Client: The target is an Hfq-related domain-containing protein from Synechococcales: MEPSSFDPSLPSIRLLQTWIREKKILSLELSEGRRLIGVLIWQDQHCLALQPSDSDDPVLISRSAMLLVRPLPRGL

The starting binder is an antibody Fv, numbered sequentially along each chain: VH: QVQLQESGPGLVKPSQTLSLTCSFSGFSLSTPFTSEGWIRQPSGKGLEWLAYISYDDKKIYNPSLKSRLTISKDTSKNQVSLKITSVTAADTAVYFCARVGLIEIAYWGQGTLVTVSS VL: DIQMTQSTSSLSASVGDRVTITCRASQRISGYLAWYQQKPGKAVKLLIYYSYLLRSGVPSRFSGSGSGTDYTLTISSLQQEDFATYFCQQSYTDHYTFGQGTKLEIK

Folding the sequences together gives this model.
Amino acid sequence: MEPSSFDPSLPSIRLLQTWIREKKILSLELSEGRRLIGVLIWQDQHCLALQPSDSDDPVLISRSAMLLVRPLPRGL
Amino acid sequence: QVQLQESGPGLVKPSQTLSLTCSFSGFSLSTPFTSEGWIRQPSGKGLEWLAYISYDDKKIYNPSLKSRLTISKDTSKNQVSLKITSVTAADTAVYFCARVGLIEIAYWGQGTLVTVSS
Amino acid sequence: DIQMTQSTSSLSASVGDRVTITCRASQRISGYLAWYQQKPGKAVKLLIYYSYLLRSGVPSRFSGSGSGTDYTLTISSLQQEDFATYFCQQSYTDHYTFGQGTKLEIK
């Protein structure tokens, strides 16, 4: 079972919240090898909400489905 | 399904203003982190981006053309428009409207030919 | 602005051939590269974004690769509907620029 409460002080949660605030373009690697590129809109106890680059509709991603999340490099 | 349809004059005389409109369906112009805009292609030549307008109304113009371009959107009609002032024969091209995602141009219209001829 | 160069303006090939189209950026673009297919009178189609990610609905015979300044589009077994012009585009900066295009013709 997932933790019973959302702890915003966790380093991972704080980093994700920083990326949401900064509107970082992220690469997400999911279970079964699927990769998405998008911007996180919000997060809650169970999910991240992503606006993907290849779709007009946001998607919810279960925290348990994520393998890697990283920003895409940008040279400006 | 996403659809983009250009509407333009076909023929414009030199020194006049070229006006183009793109009608969008299948999504909202307010979708976060997207932009809509215009790209042109002279016959047998390369593509040149012209302008984009973002979901939050930021406008980005091609610097070499900026003084002649105006982009605008009407969210109630789901339309994006471009004006090009003081046209010359160099502005003869196929004009495409486009929907731009985060790092790619996700959808293009079929293009509309505009000829500038005296 | 970042210049995008496709050194080959046209290629002749036959159905079934493996075709590789190249694109070079004037500076490092960190994989921010898309490939498009253009046919006369038709809407341009996005094939590949972020250098290697295949757009949904694009046949798996299309693939992209590359890094830094050098990128390629490969069609593993050319089909009759693949004769078109292909061009690359960088999105590393806000000022998108395009390659000149490579026209793929029937041999």

Where do they meet?

Consultant: The structures and outcomes I describe are all computed predictions of the interface, not measurements. The target's strands offer hydrophobic I25, I37 and V39, which heavy-chain L102 and I103 in CDR-H3 cover. Nearby runs a polar target loop, S53 to D56, where heavy-chain R99 forms a salt bridge with D56. Light-chain tyrosines reach target R35, I37, D54 and the stretch from L72 to G75.

Client: What does heavy-chain P32L do?

Consultant: It is predicted to be harmless. Proline and leucine alike only graze target Q51 from this CDR-H1 position. The starting design remains the running best.

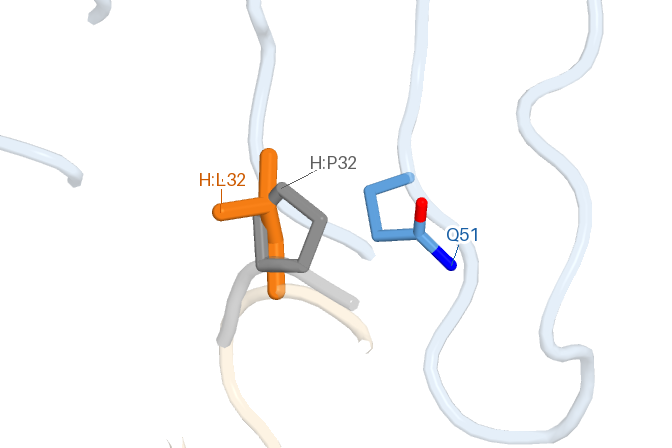
Heavy-chain P32L near target Q51, with the old side chain gray, the new one orange and target residues blue. In every panel, a dashed line is a polar contact in that particular model; the text counts only contacts that most of the models share.

Client: And heavy-chain L102I + E104G?

Consultant: Predicted affinity falls, and both swaps are dropped. L102 rests against target I25, G38, V39 and S53, and E104 against S53. Neither replacement can be placed reliably, so the cause is uncertain.

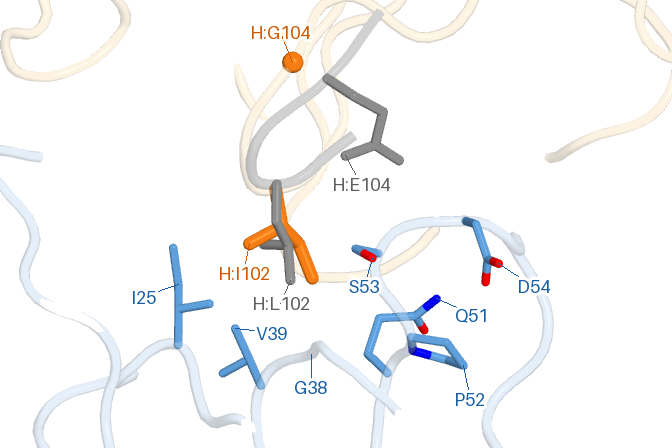
Heavy-chain L102I + E104G, with target I25, V39 and S53.

Client: What about heavy-chain P32L + E104Q?

Consultant: This mutant scores level with the running best and is not kept. Leucine now reaches target I41, and glutamine adds a hydrogen bond to the backbone of target S53, yet the extra contacts bring no net benefit.

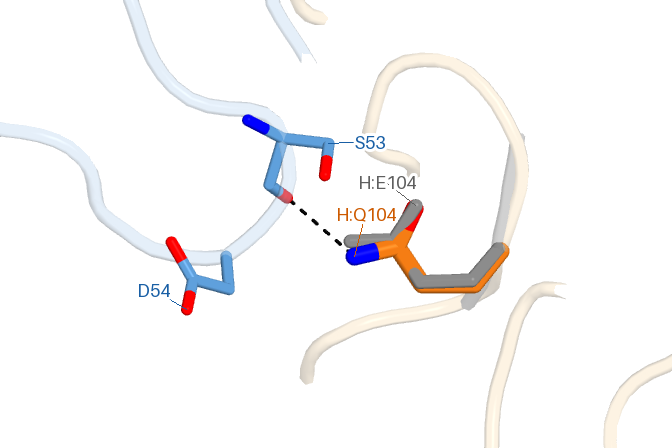
Heavy-chain E104Q beside target S53 and D54.

Client: How does heavy-chain T31K + E104Y fare?

Consultant: It is a predicted loss, so the start stands. T31 sits at the fringe, by target Q51 and D56, while E104 lies against target S53. The positions of both larger replacements are too uncertain to explain the result.

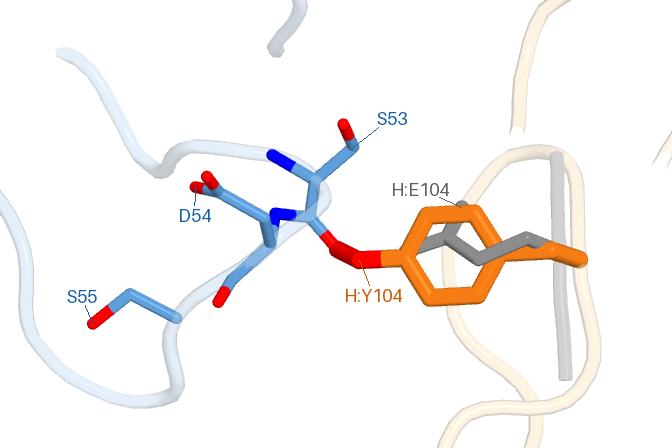
Heavy-chain E104Y beside target S53, D54 and S55.

Client: And heavy-chain A106T?

Consultant: Predicted affinity holds steady, and the swap is left out. Alanine has no stable target contact from this CDR-H3 position, and threonine only brushes target S53 and D54.

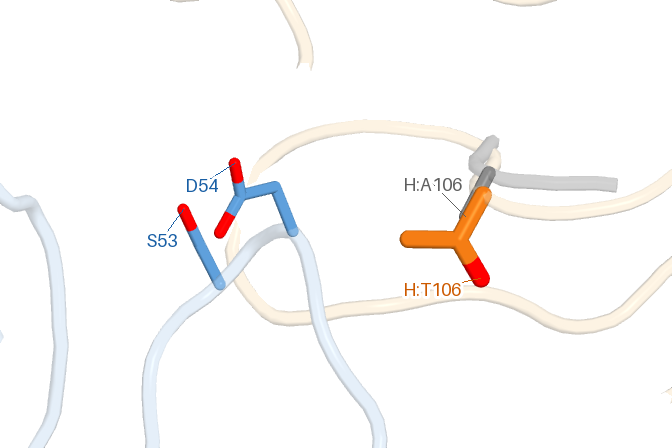
Heavy-chain A106T near target S53 and D54.

Client: What comes of light-chain Y50T + D94Y?

Consultant: The pair is predicted to be harmless, but is not adopted. In CDR-L2, threonine keeps tyrosine's contact with target I37 and loses L72. In CDR-L3, the new tyrosine leans on target R74, where aspartate only skimmed L76. Gains and losses may cancel.

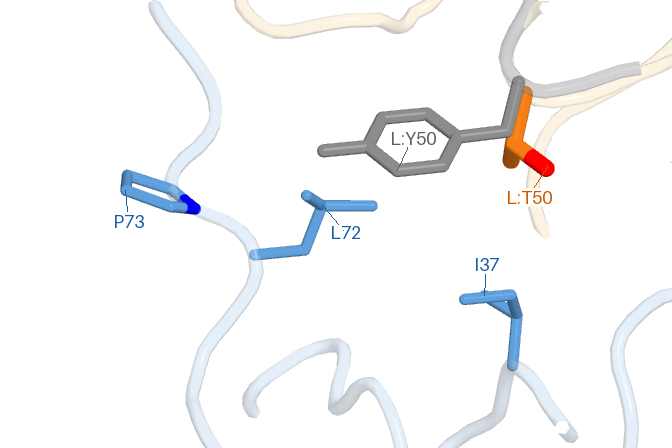
Light-chain Y50T with target I37, L72 and P73.

Client: And heavy-chain T34K + I103V?

Consultant: This mutant is predicted to bind more tightly and becomes the running best. T34 in CDR-H1 makes no lasting contact, whereas lysine hydrogen-bonds to the backbone of target P52, S53 and S55. Its long side chain ends in an amine well suited to backbone carbonyls. The smaller valine loosens contact with target I37, while heavy-chain L102 and E104 and light-chain R55 gain hydrogen bonds to the polar loop. Lysine is the likelier contributor, though the swaps come together.

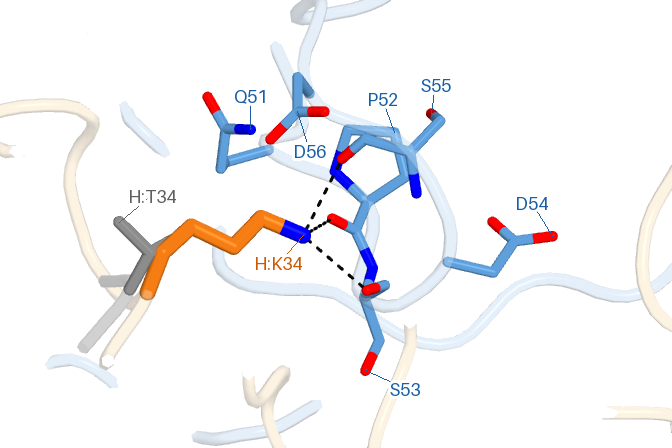
Heavy-chain T34K with target Q51 through D56.

Client: What does heavy-chain P32V + E104D do on that background?

Consultant: It scores below the running best and is discarded. Valine, like proline, hardly reaches target Q51. Aspartate keeps the hydrogen bond to target S53 but loses glutamate's bond to the D54 backbone, perhaps because it is shorter. Light-chain R55 also lets go of that backbone.

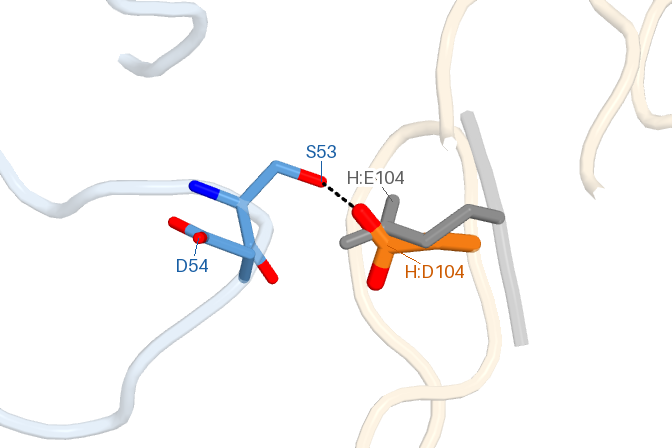
Heavy-chain E104D beside target S53 and D54.

Client: What about heavy-chain A106T in this setting?

Consultant: Here it is a predicted gain and joins the running best. Threonine settles against target D54, where alanine has no steady contact, although light-chain R55 loses its bond there. Since the same swap is neutral on the starting design, T34K + I103V may position the loops so that threonine can reach.

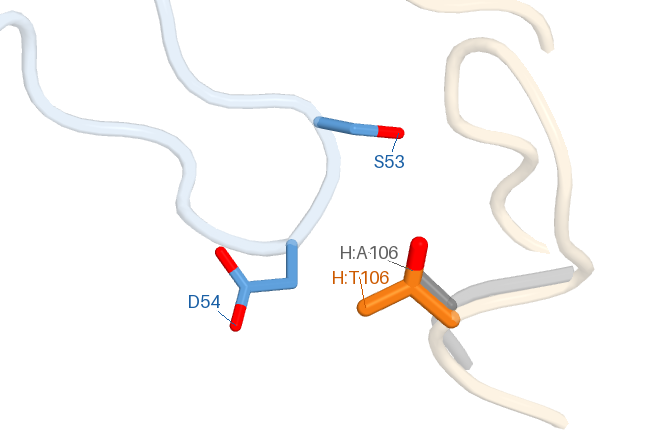
Heavy-chain A106T with target S53 and D54.

Client: And heavy-chain T31N + light-chain Y92T?

Consultant: That mutant is predicted to bind more weakly and is set aside. Heavy-chain position 31 stays peripheral, but light-chain threonine gives up tyrosine's packing against target G75. Glycine leaves backbone exposed for a flat ring to cover, so losing the ring is a plausible cause.

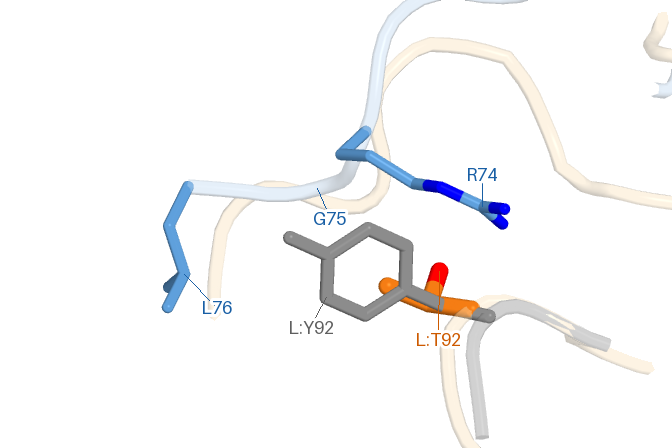
Light-chain Y92T near target R74, G75 and L76.

Client: How about light-chain T93L?

Consultant: Predicted affinity is about unchanged, and threonine stays. It has only a glancing contact with target L76, and leucine finds no steady partner.

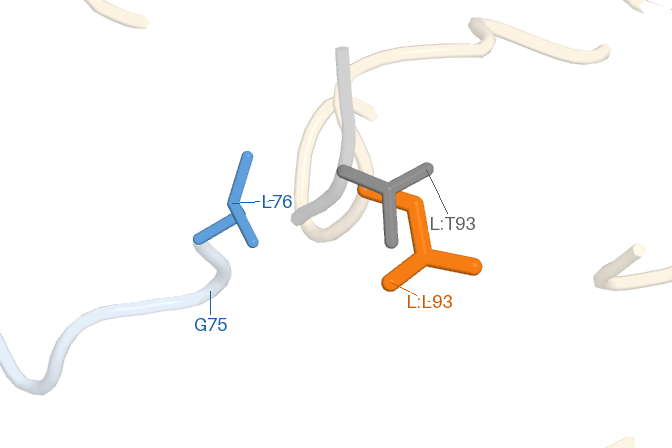
Light-chain T93L near target G75 and L76.

Client: And heavy-chain P32N + F33Y?

Consultant: It ties with the running best, which stands. Tyrosine covers target K23, V39 and Q51 just as phenylalanine does. Asparagine adds hydrogen bonds to target D56, and heavy-chain K34 gains a salt bridge there. These polar contacts may only repay the cost of displacing water.

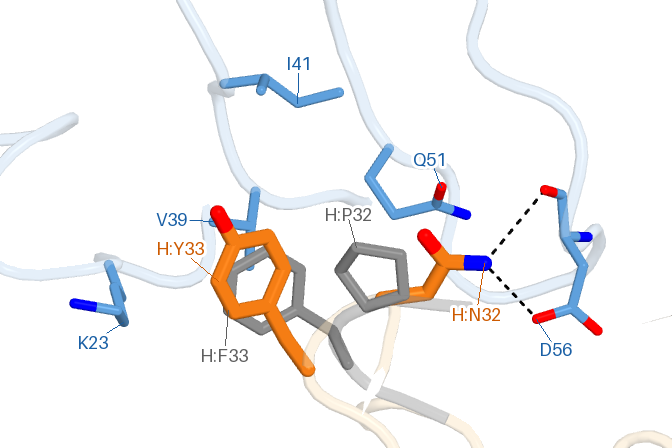
Heavy-chain P32N + F33Y with target K23, V39, Q51 and D56.

Client: What happens with heavy-chain L102P + light-chain Y52D?

Consultant: Predicted affinity rises, and both swaps enter the running best. In CDR-L2, aspartate replaces tyrosine's hydrogen bond and packing at target R35 with a salt bridge. Proline keeps target I25 and S53 but gives up G38, V39 and a backbone hydrogen bond, while neighboring heavy-chain V103 gains packing against target I25 and I37. Charge pairing, a stiffer CDR-H3 or both could be responsible.

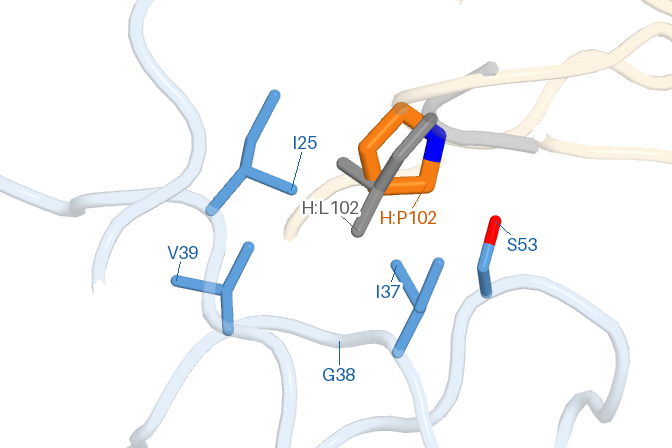
Heavy-chain L102P with target I25, I37, V39 and S53.

Client: And heavy-chain P102Y?

Consultant: It is predicted to be harmful, so proline stays. Tyrosine touches more of the target, adding G38, V39, Q51 and P52. However, heavy-chain V103 loses target I25, heavy-chain F33 loses target Q51, and light-chain Y32 loses a hydrogen bond to target L72. The bulky ring may unsettle the surrounding fit.

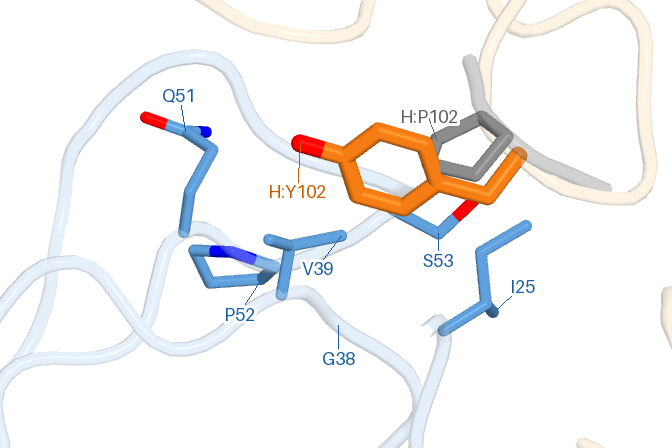
Heavy-chain P102Y with target I25, V39, Q51 and S53.

Client: What about heavy-chain K34T + T106A?

Consultant: Restoring these starting residues gives a predicted loss and is not carried forward. Lysine's backbone hydrogen bonds disappear, as does threonine's contact with target D54, and neither replacement engages the target. This suggests that the grip on the polar loop matters.

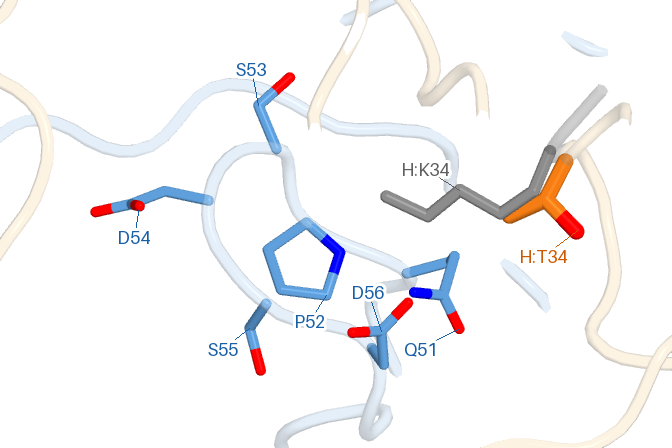
Heavy-chain K34T with target Q51 through D56.

Client: And heavy-chain E36N?

Consultant: It scores about the same, and glutamate is retained. Neither side chain makes steady contact with the target.

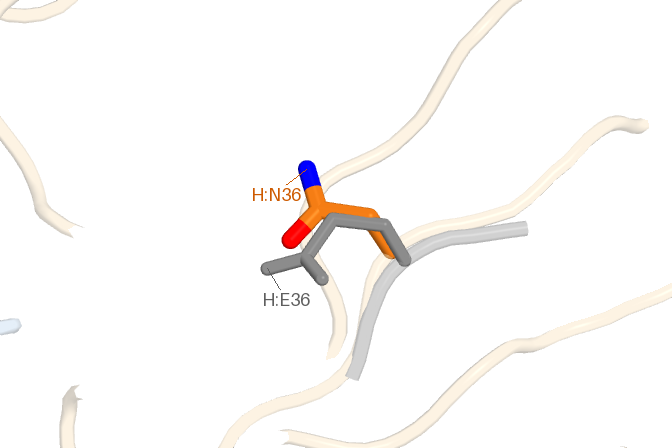
Heavy-chain E36N, with no target residue close enough to draw.

Client: How does heavy-chain K34L + V103I compare?

Consultant: It scores below the running best and is dropped. Isoleucine meets target I25 and I37 as valine does. Leucine lies against target Q51 and D56, but its side chain cannot donate hydrogen bonds, which points to the missing lysine amine as the likely cause.

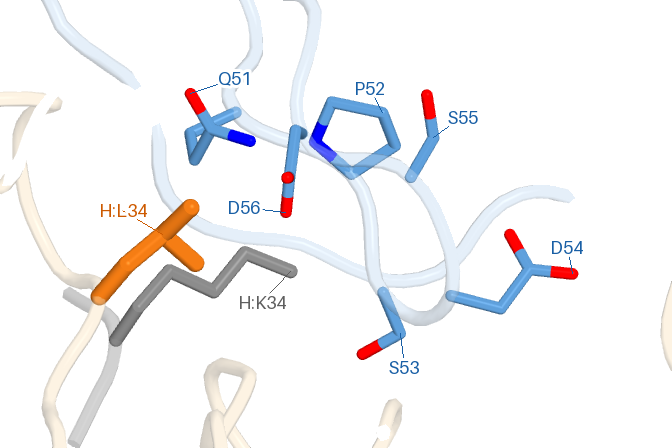
Heavy-chain K34L with target Q51 through D56.

Client: Which design is best overall?

Consultant: The one carrying heavy-chain T34K + L102P + I103V + A106T and light-chain Y52D. It scores far above the start, with a confidently predicted interface: VH: QVQLQESGPGLVKPSQTLSLTCSFSGFSLSTPFKSEGWIRQPSGKGLEWLAYISYDDKKIYNPSLKSRLTISKDTSKNQVSLKITSVTAADTAVYFCARVGPVEITYWGQGTLVTVSS VL: DIQMTQSTSSLSASVGDRVTITCRASQRISGYLAWYQQKPGKAVKLLIYYSDLLRSGVPSRFSGSGSGTDYTLTISSLQQEDFATYFCQQSYTDHYTFGQGTKLEIK

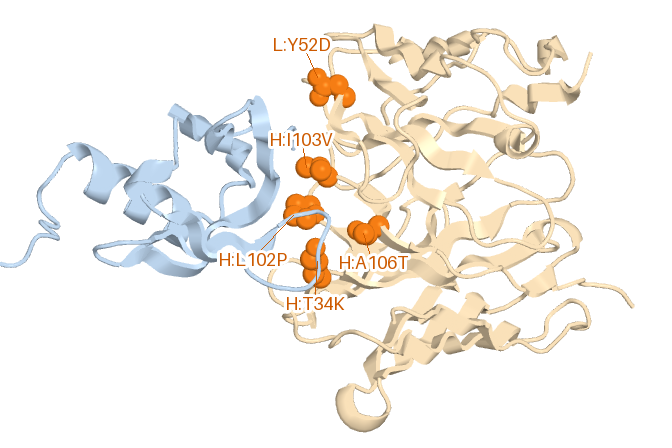
The whole final complex, with the target pale blue, the binder pale orange and side chains that differ from the start as orange spheres.

Client: So what does this target want from a binder?

Consultant: The predictions favor a polar grip on target P52 to D56. On the heavy chain, that means lysine at 34 for the backbone, R99 for target D56, glutamate at 104 for target S53 and threonine at 106 against target D54. Over the hydrophobic strands, they favor compact heavy-chain P102 and V103, with an aromatic ring at 33.

On the light chain, the favored design pairs D52 with target R35 and D94 with target R74, and keeps tyrosines at 32 and 92 along target L72 to G75. Of the retained swaps, only heavy-chain A106T shows its predicted benefit alone.

The predictions argue against tyrosine at heavy-chain 102. Less firmly, because those swaps come in pairs, they argue against removing heavy-chain K34 or light-chain Y92, or putting glycine, aspartate or tyrosine at heavy-chain 104. Extra contacts alone do not ensure a predicted gain.